Target, a 4a-hydroxytetrahydrobiopterin dehydratase from Gammaproteobacteria: MTTHWTEVGNPPRMEARFDFDSYDELSQFLDRAAALSEERDVHADMSFDRQSVRMKLHAPSREEGFTEGQQGLAAALERLASGETA

Starting antibody Fv: VH: EVQLVESGGGLVQPGKSLKLSCEASGFTSNSYYMHWVRQAPGRGLESVAYISSSGGSTKYADAVKGRFTVSRDNAKNLLFLQMNILKSEDTAMYYCARNRYAFRYWGQGTMVTVSS VL: DIQMTQSPSSLPASLGDRVTINCQASQDISTYLNWYQQKPGKAPKLLIYYAGLLADGVPSRFSGSGSGRDSSFTISSLESEDIGSYYCQQAKSSPATFGPGTKLEIK

Modelled complex:
């Protein structure tokens, strides 16, 4: 609900861009993000640019909005990107 | 510095078993996906298996499903490949590699030869 | 499994040549495609990740592009140390799969 994620579109989607200082930092983030996604069975669409990744989560429908799983993944990814591990 | 070192290769007869190890150093093991990739002599690269950072998720190539098991011990920075019911077509150099989406680091490989 | 093809399978070239290797996937892999170099007796080395991003320490004469099913890899001016085999690899779907390889040789 904070910093990296914005909600756009109809049906709605969440989008976030994560930027890193190196490939090693991006690759560690991607591996940790992959583990979080597999644990929750929720997977964002990803696209890459230099040392950044853009992620998108699509609501199943306008009426349903984002699932609790999608909201949980977005929050977990936000904490991960902030260097938070707790 | 990141290093990966495979061991446990050798000559075995068809139908027998072999366990490969990969010792990792220079990174926090529980943060990364790990893979086994093989290469038959004179042939191309073939993914064999991967395992998630915690060890909770595994995937296998069709050719090895039911025969091979990947596992890891994150406390000891070890990755394993248990190979059962070995066949001549399993003859290959076996590499371990790191990262889910692009294999940045590779070991030197360990050779497995399955022959009577 | 997503099948990968590469062309050409063997590529004789002269020093200074521009060299292009093509890779095709059996289904859409977006930009989840990597390129590796393998020298005889050595492990593969990552050159290009996510279709077009250069790995650290890789010379700028190497480049890649593509999306969807078709990708290409280019060496702008071939040098003697570029001899070896080159593999594309999709990382969209598990298991990750490699192309059959292209052997690059000095003619």
């Amino acid at each position: 609900m904070t910093t990296h994620w914005t909600e756009v579109g109809n049906p709605p989607r969440m989008e976030a861009r994560f930027d890193f200082d190196s490939y090693d930092e991006l690759s560690q983030f991607l591996d940790r993000a992959a583990a979080l996604s597999e644990e929750r069975d929720v997977h964002a669409d990803m696209s890459f640019d230099r040392q950044s990744v853009r992620m998108k989560l699509h609501a199943p429908s306008r009426e349903e909005g984002f699932t609790e799983g999608q909201q949980g993944l977005a929050a977990a990814l936000e904490r991960l990107a902030s260097g938070e591990t707790a | 510095e990141v290093q990966l070192v495979e061991s446990g290769g050798g000559l075995v007869q068809p139908g027998k078993s072999l366990k490969l190890s990969c010792e990792a150093s220079g990174f926090t093991s529980n943060s990364y996906y790990m893979h086994w990739v093989r290469q038959a002599p004179g042939r191309g690269l073939e993914s064999v298996a991967y395992i998630s950072s915690s060890g909770g998720s595994t995937k296998y190539a069709d050719a090895v499903k039911g025969r091979f098991t990947v596992s890891r011990d994150n406390a000891k920075n070890l990755l394993f490949l248990q190979m059962n019911i070995l066949k001549s077509e399993d003859t290959a150099m076996y590499y371990c590699a790191r990262n889910r989406y692009a294999f940045r680091y590779w070991g030197q490989g360990t050779m497995v030869t399955v022959s009577s | 499994d997503i099948q990968m093809t590469q062309s050409p399978s063997s590529l004789p070239a002269s020093l200074g040549d521009r060299v292009t290797i093509n890779c095709q996937a059996s289904q859409d892999i977006s930009t989840y495609l990597n390129w590796y170099q393998q020298k005889p007796g050595k492990a593969p080395k990552l050159l290009i990740y996510y279709a077009g991003l250069l790995a650290d320490g890789v010379p700028s004469r190497f480049s890649g592009s593509g999306s969807g099913r078709d990708s290409s890899f280019t060496i702008s001016s071939l040098e003697s140390e570029d001899i070896g085999s080159y593999y594309c690899q999709q990382a969209k779907s598990s298991p990750a799969t490699f192309g059959p390889g292209t052997k690059l040789e000095i003619k």

The site comprised a helical stretch from Tyr23 to Glu39, a strand from Met46 to Phe48, and the loop residues Asp49 and Arg50. It mixed charged side chains, such as Asp31, Arg32 and Glu38, with hydrophobic ones, such as Leu30, Met46 and Phe48.

Antibody residues below carry HC or LC for heavy or light chain and are numbered sequentially along each; unlabelled residues are the target's. All structures and outcomes were computed, and none was confirmed by experiment. The baseline means the best design so far, on which each mutant was built.

The first mutant was HC S53N + HC N99G + LC K92Y. HC Ser53 had grazed Ala35, HC Asn99 had hydrogen-bonded to Asp31, and LC Lys92 had no regular partner. The mutant showed far poorer predicted binding. It could not be placed reliably on the target, so no new contacts were available to explain the drop.

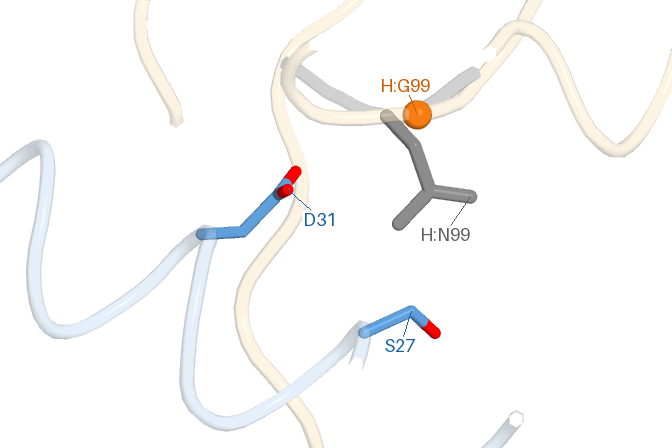
HC N99G near Ser27 and Asp31, laid onto the baseline pose, with the old side chain gray, the new one orange and target residues blue. These views use one predicted model apiece and draw its polar contacts as dashes; the text counts only contacts that most of the models share.

HC Y32F + HC Y50L + HC R100S + HC Y101I changed a broad area. HC Tyr32 and HC Tyr50 had hydrogen-bonded to Gln28 and Glu38 respectively, the HC Arg100 backbone to Asp31, and HC Tyr101 had lain against Leu30, Ala34 and Met46. The result was a much looser predicted binder, with no dependable pose. Losing hydroxyls and aromatic surface together may have been too costly.

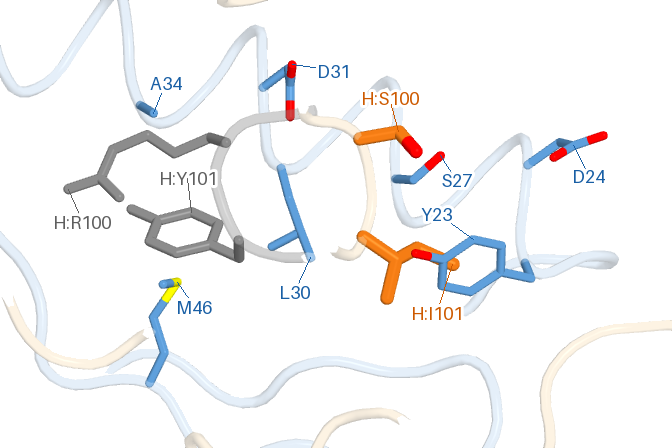
HC R100S + HC Y101I on the baseline pose, with Leu30, Asp31, Ala34 and Met46.

Next came HC Y32S + HC R104F + HC Y105I + LC L53E. HC Tyr32 had rested on Gln28 and Asp31, HC Arg104 had formed a salt bridge with Asp24, HC Tyr105 had brushed Asp24, and LC Leu53 had met Phe48, Asp49 and Arg50. Predicted affinity fell sharply, and the placement became uncertain. Removing the HC Tyr32 ring or putting a charge beside Phe48 could have contributed.

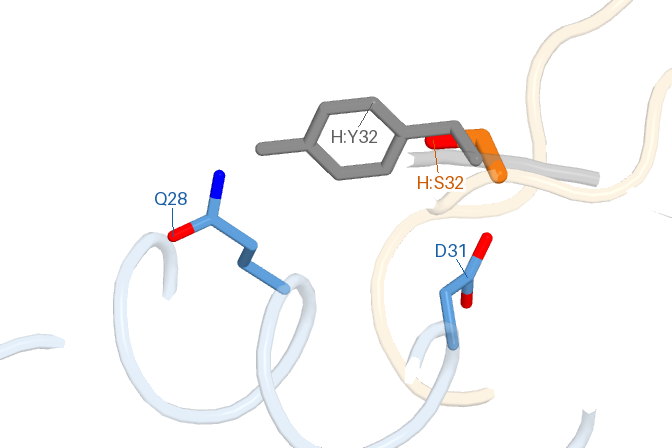
HC Y32S on the baseline pose, beside Gln28 and Asp31.

In HC S52T + HC N99G + HC R104K + LC Y32R, the outgoing HC Ser52 had skimmed Glu38, HC Asn99 had engaged Asp31, HC Arg104 had met Tyr23 and Asp24, and LC Tyr32 had covered Met46 and Phe48. This mutant was predicted to bind far more loosely and had no settled pose. One suspect was the charged LC Arg32, facing a hydrophobic patch.

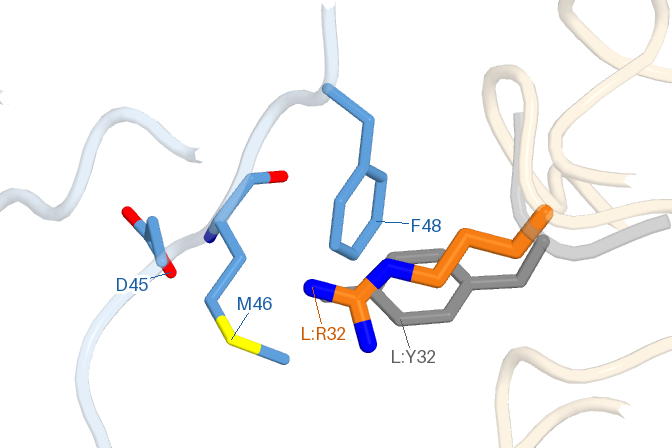
LC Y32R on the baseline pose, near Asp45, Met46 and Phe48.

HC R104D + LC Y32H revisited the HC Arg104 salt bridge to Asp24 and the LC Tyr32 ring over Met46 and Phe48. The pair greatly reduced predicted binding, leaving no credible pose. Histidine, smaller and more polar than tyrosine, may have covered that patch poorly, but its effect could not be separated from the charge reversal.

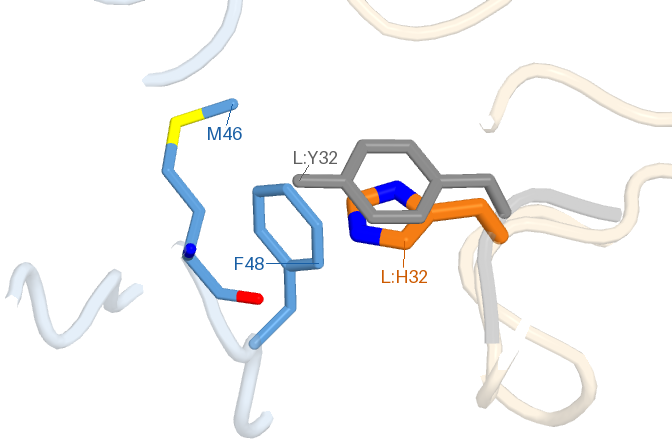
LC Y32H on the baseline pose, with Met46 and Phe48.

HC S31E + LC Y32L + LC Y50Q replaced a serine hydrogen-bonded to Arg32, the ring over Met46 and Phe48, and another against Leu30 and Phe48. The mutant showed poorer predicted binding, and the antibody shifted. HC Glu31 now grazed His4, Ala81 and Ser82, LC Leu32 met Arg32, and LC Gln50 hydrogen-bonded to Asp31. Packing on Asp31, Glu38 and Tyr23 was lost elsewhere. The LC rings had probably helped hold the original orientation.

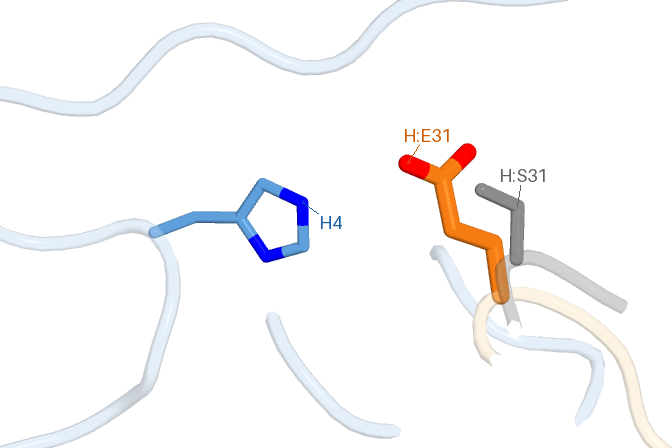
HC S31E near His4, with the old binder laid onto the new pose.

HC S54N + HC A102F enlarged two small residues: HC Ser54 had no lasting contact, and HC Ala102 had only brushed Tyr23. The result was a tighter predicted binder, which became the baseline. HC Asn54 hydrogen-bonded to Glu39, while HC Phe102 nestled against Tyr23, Leu30 and Phe48. LC Tyr49 gained contact with Phe48, although LC Tyr32 left Phe48 and LC Tyr50 left Leu30. The new ring plausibly filled a hydrophobic gap, but the added hydrogen bond may have shared the credit.

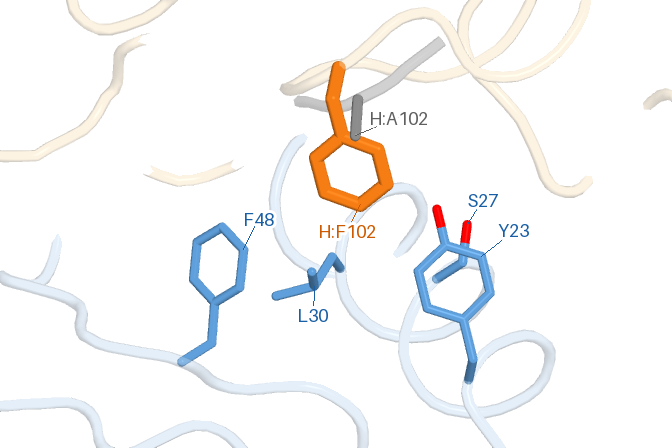
HC A102F among Tyr23, Ser27, Leu30 and Phe48.

HC Y33K + HC S52H + HC S57R faced the helix. HC Tyr33 had lain along Asp31, Ala34, Ala35 and Glu38 and hydrogen-bonded to them; HC Ser52 had grazed Ala35 and Glu38, and HC Ser57 had rested on Glu38. Predicted affinity dropped steeply, with no trustworthy pose. Positive charge near Glu38 apparently could not replace the tyrosine's fit, though crowding by the other changes was also possible.

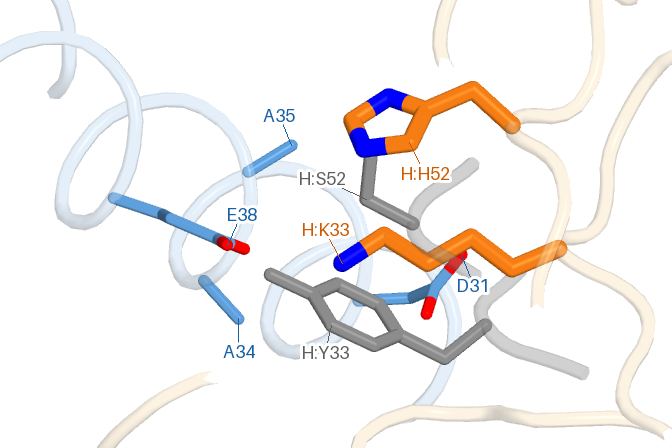
HC Y33K + HC S52H beside Asp31, Ala34, Ala35 and Glu38.

HC S52T + HC Y101R altered the serine at the edge of Ala35 and Glu38 and the tyrosine against Leu30, Ala34 and Met46. This mutant was predicted to bind much more loosely and could not be positioned with confidence. Threonine added only a methyl group, so the likelier cause was arginine's charge on a nonpolar surface.

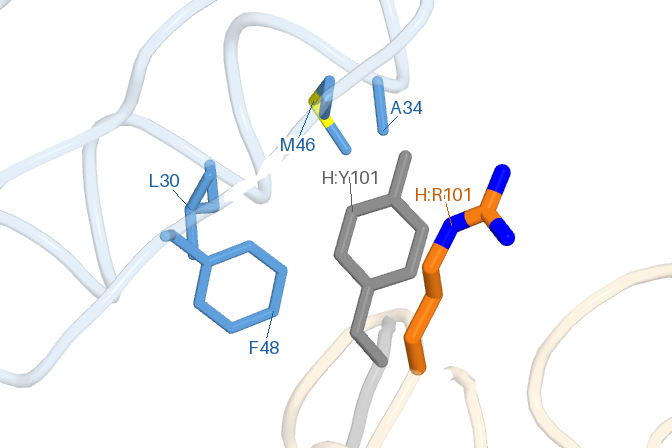
HC Y101R on the baseline pose, with Leu30, Ala34, Met46 and Phe48.

Then came HC Y32L + LC Y50V + LC L54I. HC Tyr32 had contacted Gln28 and Asp31, LC Tyr50 had lain on Ser47 and Phe48 while hydrogen-bonding to the Met46 backbone, and the LC Leu54 backbone had bonded to Arg50. The changes greatly reduced predicted binding. HC Leu32 kept only Asp31, LC Val50 kept only Phe48, and LC Ile54 lost contact. LC Asp56 reached Tyr23, but HC Ser31 let go of Gln28 and Arg32, and HC Phe102 of Phe48. The shorter aliphatic side chains seemed unable to span what the tyrosines had.

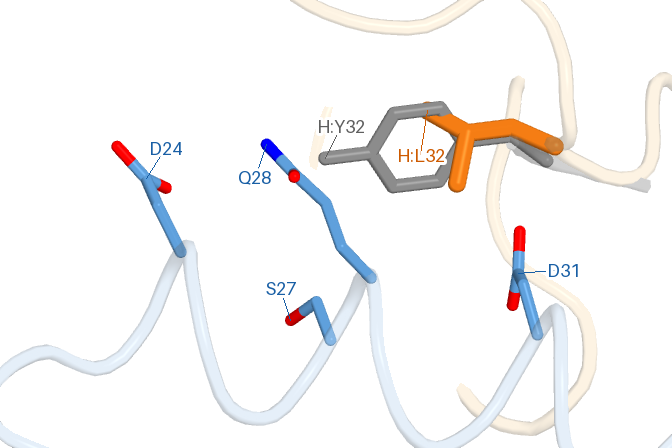
HC Y32L near Asp24, Ser27, Gln28 and Asp31.

In HC S31P + HC S53K + HC N99T + LC Y49W, HC Ser31 had met Gln28 and Arg32, HC Ser53 had skimmed Ala35, HC Asn99 had bonded to Ser27, and framework LC Tyr49 had touched Tyr23 and Phe48. The mutant showed far poorer predicted binding and no reliable placement. Proline might have strained its loop, or tryptophan crowded the interface.

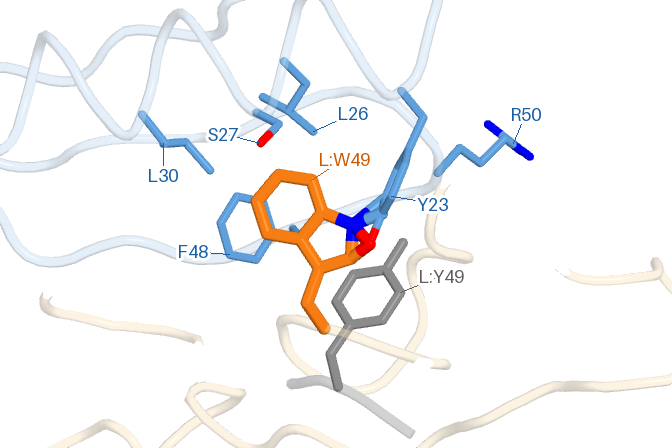
LC Y49W with Tyr23, Leu30, Phe48 and Arg50.

HC S57I + LC Y32F made two positions more hydrophobic, where HC Ser57 had rested on Glu38 and LC Tyr32 on Met46. The result was a tighter predicted binder and the new baseline. HC Ile57 spanned Glu38 and Glu39, probably using their nonpolar stems. LC Phe32 stayed on Met46, suggesting that the ring there could do without its hydroxyl. Neither change was tested alone.

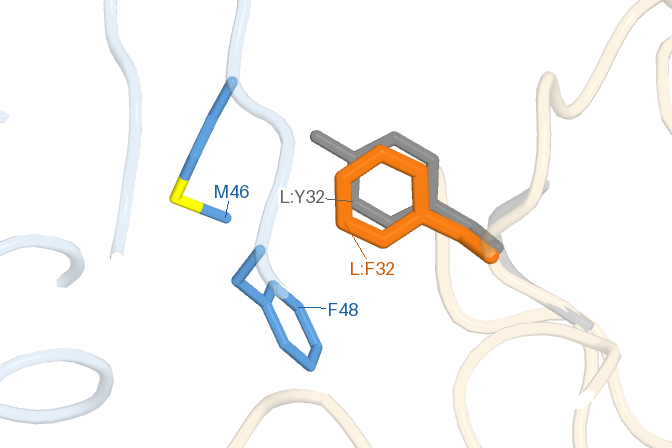
LC Y32F beside Met46 and Phe48.

HC Y50R + HC S53N + HC R100K + HC Y101G followed. HC Tyr50 had hydrogen-bonded to Glu38, HC Ser53 had brushed Ala35, HC Arg100 had met Asp31 and Ala34, and HC Tyr101 had covered Leu30, Ala34 and Met46. Predicted affinity decreased greatly, and no convincing pose emerged. Glycine would have left the hydrophobic patch uncovered, one plausible cause among several.

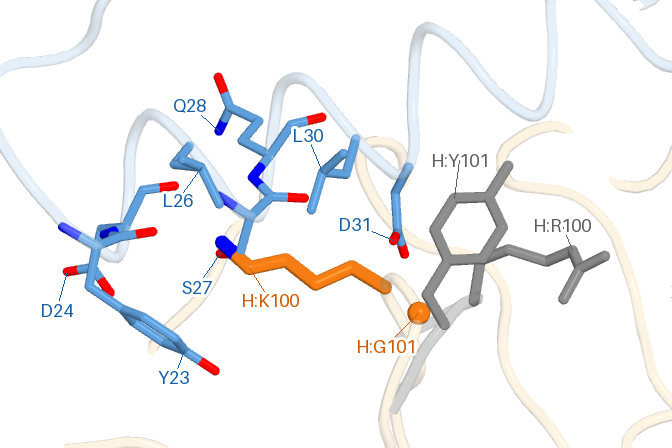
HC R100K + HC Y101G on the baseline pose, near Tyr23, Ser27, Leu30 and Asp31.

In HC S31A + HC S53N + HC N99G + LC T31L, HC Ser31 had touched Gln28 and bonded to Arg32. HC Ser53 had only grazed Ala35, HC Asn99 by now only grazed Ser27 and Asp31, and LC Thr31 had no steady partner. This mutant was predicted to bind more tightly and became the baseline. HC Ala31 sat against Gln28 and Arg32, HC Asn53 and HC Gly99 made glancing contacts, and LC Leu31 stayed clear. HC Asn30 gained a hydrogen bond to Arg32 and HC Tyr32 one to Ser27, while HC Tyr50 lost its packing against Glu38. The smaller residues may have let their neighbours settle closer. HC S53N and HC N99G had also been in the first mutant, so their companions or the background evidently mattered.

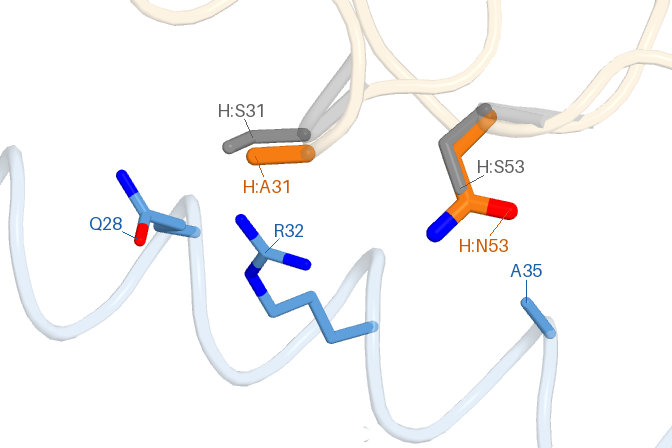
HC S31A + HC S53N with Gln28, Arg32 and Ala35.

HC N54K + LC Y50F replaced the asparagine bonded to Glu39 and the tyrosine lying on Ser47 and Phe48. The pair reduced predicted binding. HC Lys54 found no stable partner despite the nearby acid, and LC Phe50 traded Ser47 for Leu30. Salt bridges appeared from HC Arg98 to Asp24 and HC Arg100 to Glu38, and LC Phe32 reached Phe48. These apparently did not offset the lost Glu39 bond and the loss of HC Tyr32 from its Ser27 bond, HC Ile57 from Glu39 and HC Phe102 from Leu30.

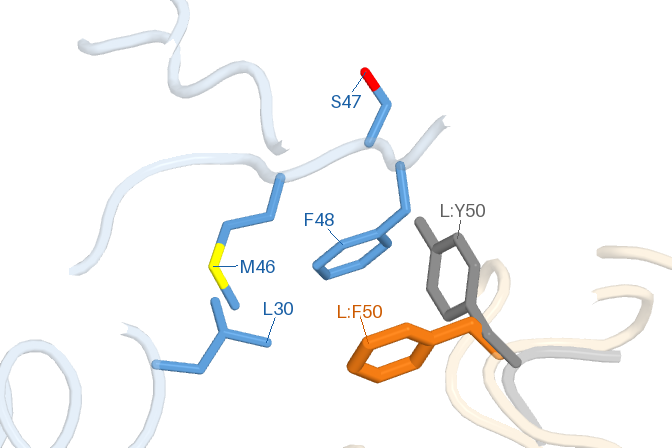
LC Y50F near Leu30, Met46, Ser47 and Phe48.

In HC S52T + HC G56R + HC R104D, neither HC Ser52 nor HC Gly56 had a regular contact, and HC Arg104 had rested on Tyr23 without its original salt bridge. The mutant showed better predicted binding and was carried forward. HC Arg56 formed a salt bridge with Glu39, HC Asp104 hydrogen-bonded to Tyr23, HC Thr52 brushed Ala35 and Glu38, and HC Tyr50 again leaned on Glu38. The new polar pairings were the likely reason. Tolerance of HC S52T and HC R104D here also cast suspicion on their earlier companions, though the background had changed.

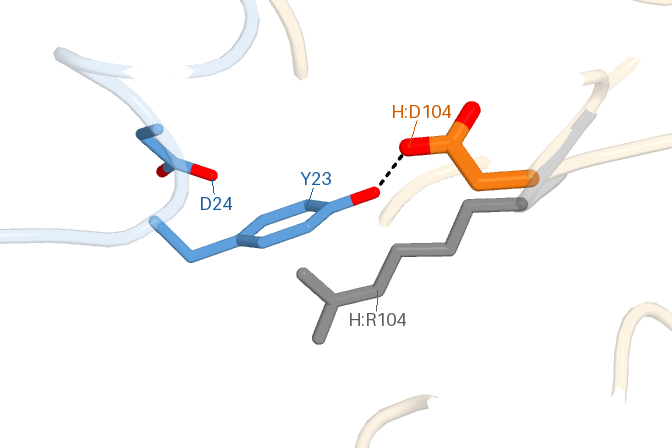
HC R104D beside Tyr23 and Asp24.

HC G99A + HC Y101T changed the glycine skimming Asp31 and the tyrosine on Leu30, Ala34 and Met46. The result was a far looser predicted binder with no dependable pose. Threonine was probably too small to cover the patch, although the added methyl of HC Ala99 could also have interfered.

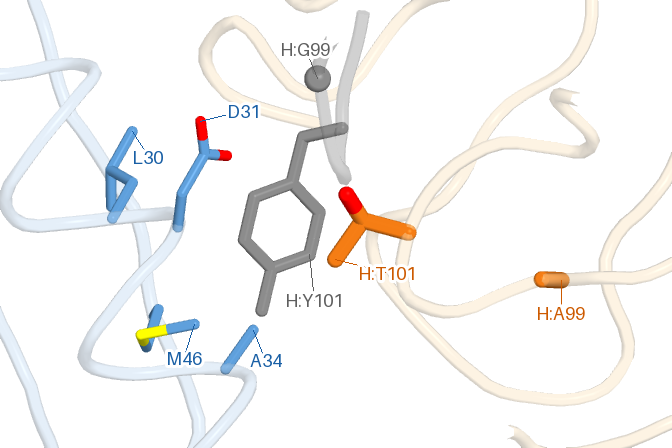
HC Y101T + HC G99A with Leu30, Asp31, Ala34 and Met46.

In HC N30V + HC G99L + LC Y50V + LC L54Y, HC Asn30 had bonded to Arg32, HC Gly99 had grazed Asp31, LC Tyr50 had covered Ser47 and Phe48, and LC Leu54 had brushed Arg50. Predicted affinity fell sharply, and the pose was unresolved. Valine could supply neither the asparagine's hydrogen bond nor the tyrosine's ring, which may have contributed.

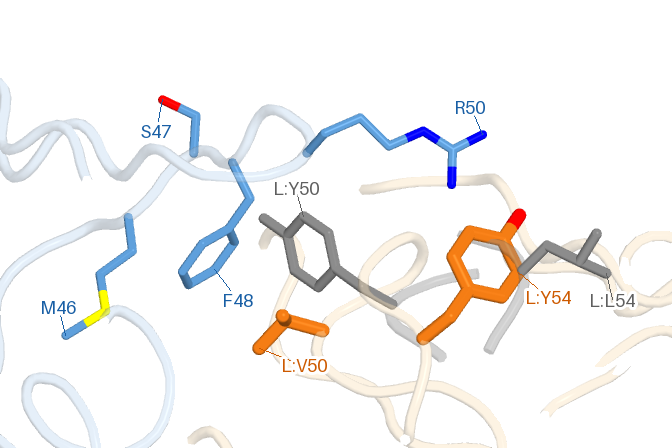
LC Y50V + LC L54Y near Met46, Ser47, Phe48 and Arg50.

The best design therefore carried HC S31A + S52T + S53N + S54N + G56R + S57I + N99G + A102F + R104D and LC T31L + Y32F. It had a confidently modelled interface and was predicted to bind far better than the start.

Its sequence was: VH: EVQLVESGGGLVQPGKSLKLSCEASGFTSNAYYMHWVRQAPGRGLESVAYITNNGRITKYADAVKGRFTVSRDNAKNLLFLQMNILKSEDTAMYYCARGRYFFDYWGQGTMVTVSS VL: DIQMTQSPSSLPASLGDRVTINCQASQDISLFLNWYQQKPGKAPKLLIYYAGLLADGVPSRFSGSGSGRDSSFTISSLESEDIGSYYCQQAKSSPATFGPGTKLEIK

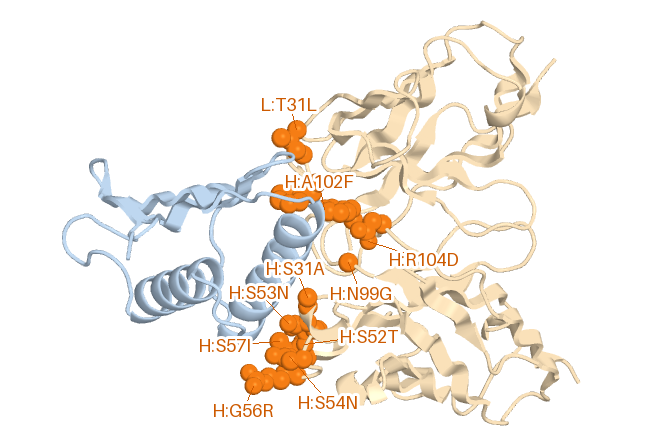
The final complex, with the target pale blue, the binder pale orange and side chains that differ from the start as orange spheres.

Overall, the predictions favored aromatic cover for the target's hydrophobic surface: HC Tyr101 on Leu30, Ala34 and Met46, HC Phe102 on Tyr23, Leu30 and Phe48, LC Phe32 on Met46, and LC Tyr49 and LC Tyr50 on Phe48, supported by LC Leu53. Along the helix they favored tyrosines that could both pack and hydrogen-bond, at HC 32, 33 and 50, with the HC Arg100 backbone bonded to Asp31 and small residues at HC 31 and 99. At the edges, they favored HC Asn54, HC Arg56 and HC Ile57 around Glu39, HC Lys59 paired with Glu38, HC Asn30 with Arg32, and HC Asp104 with Tyr23.

They disfavored replacing the interface rings with small, aliphatic or charged side chains, and positive charge near the glutamates was no guarantee of a gain. Every mutant that altered HC Tyr101, HC Tyr32 or LC Tyr50 fared worse, even with phenylalanine at the latter two. Since changes always came in groups, these preferences remained inferences about individual positions.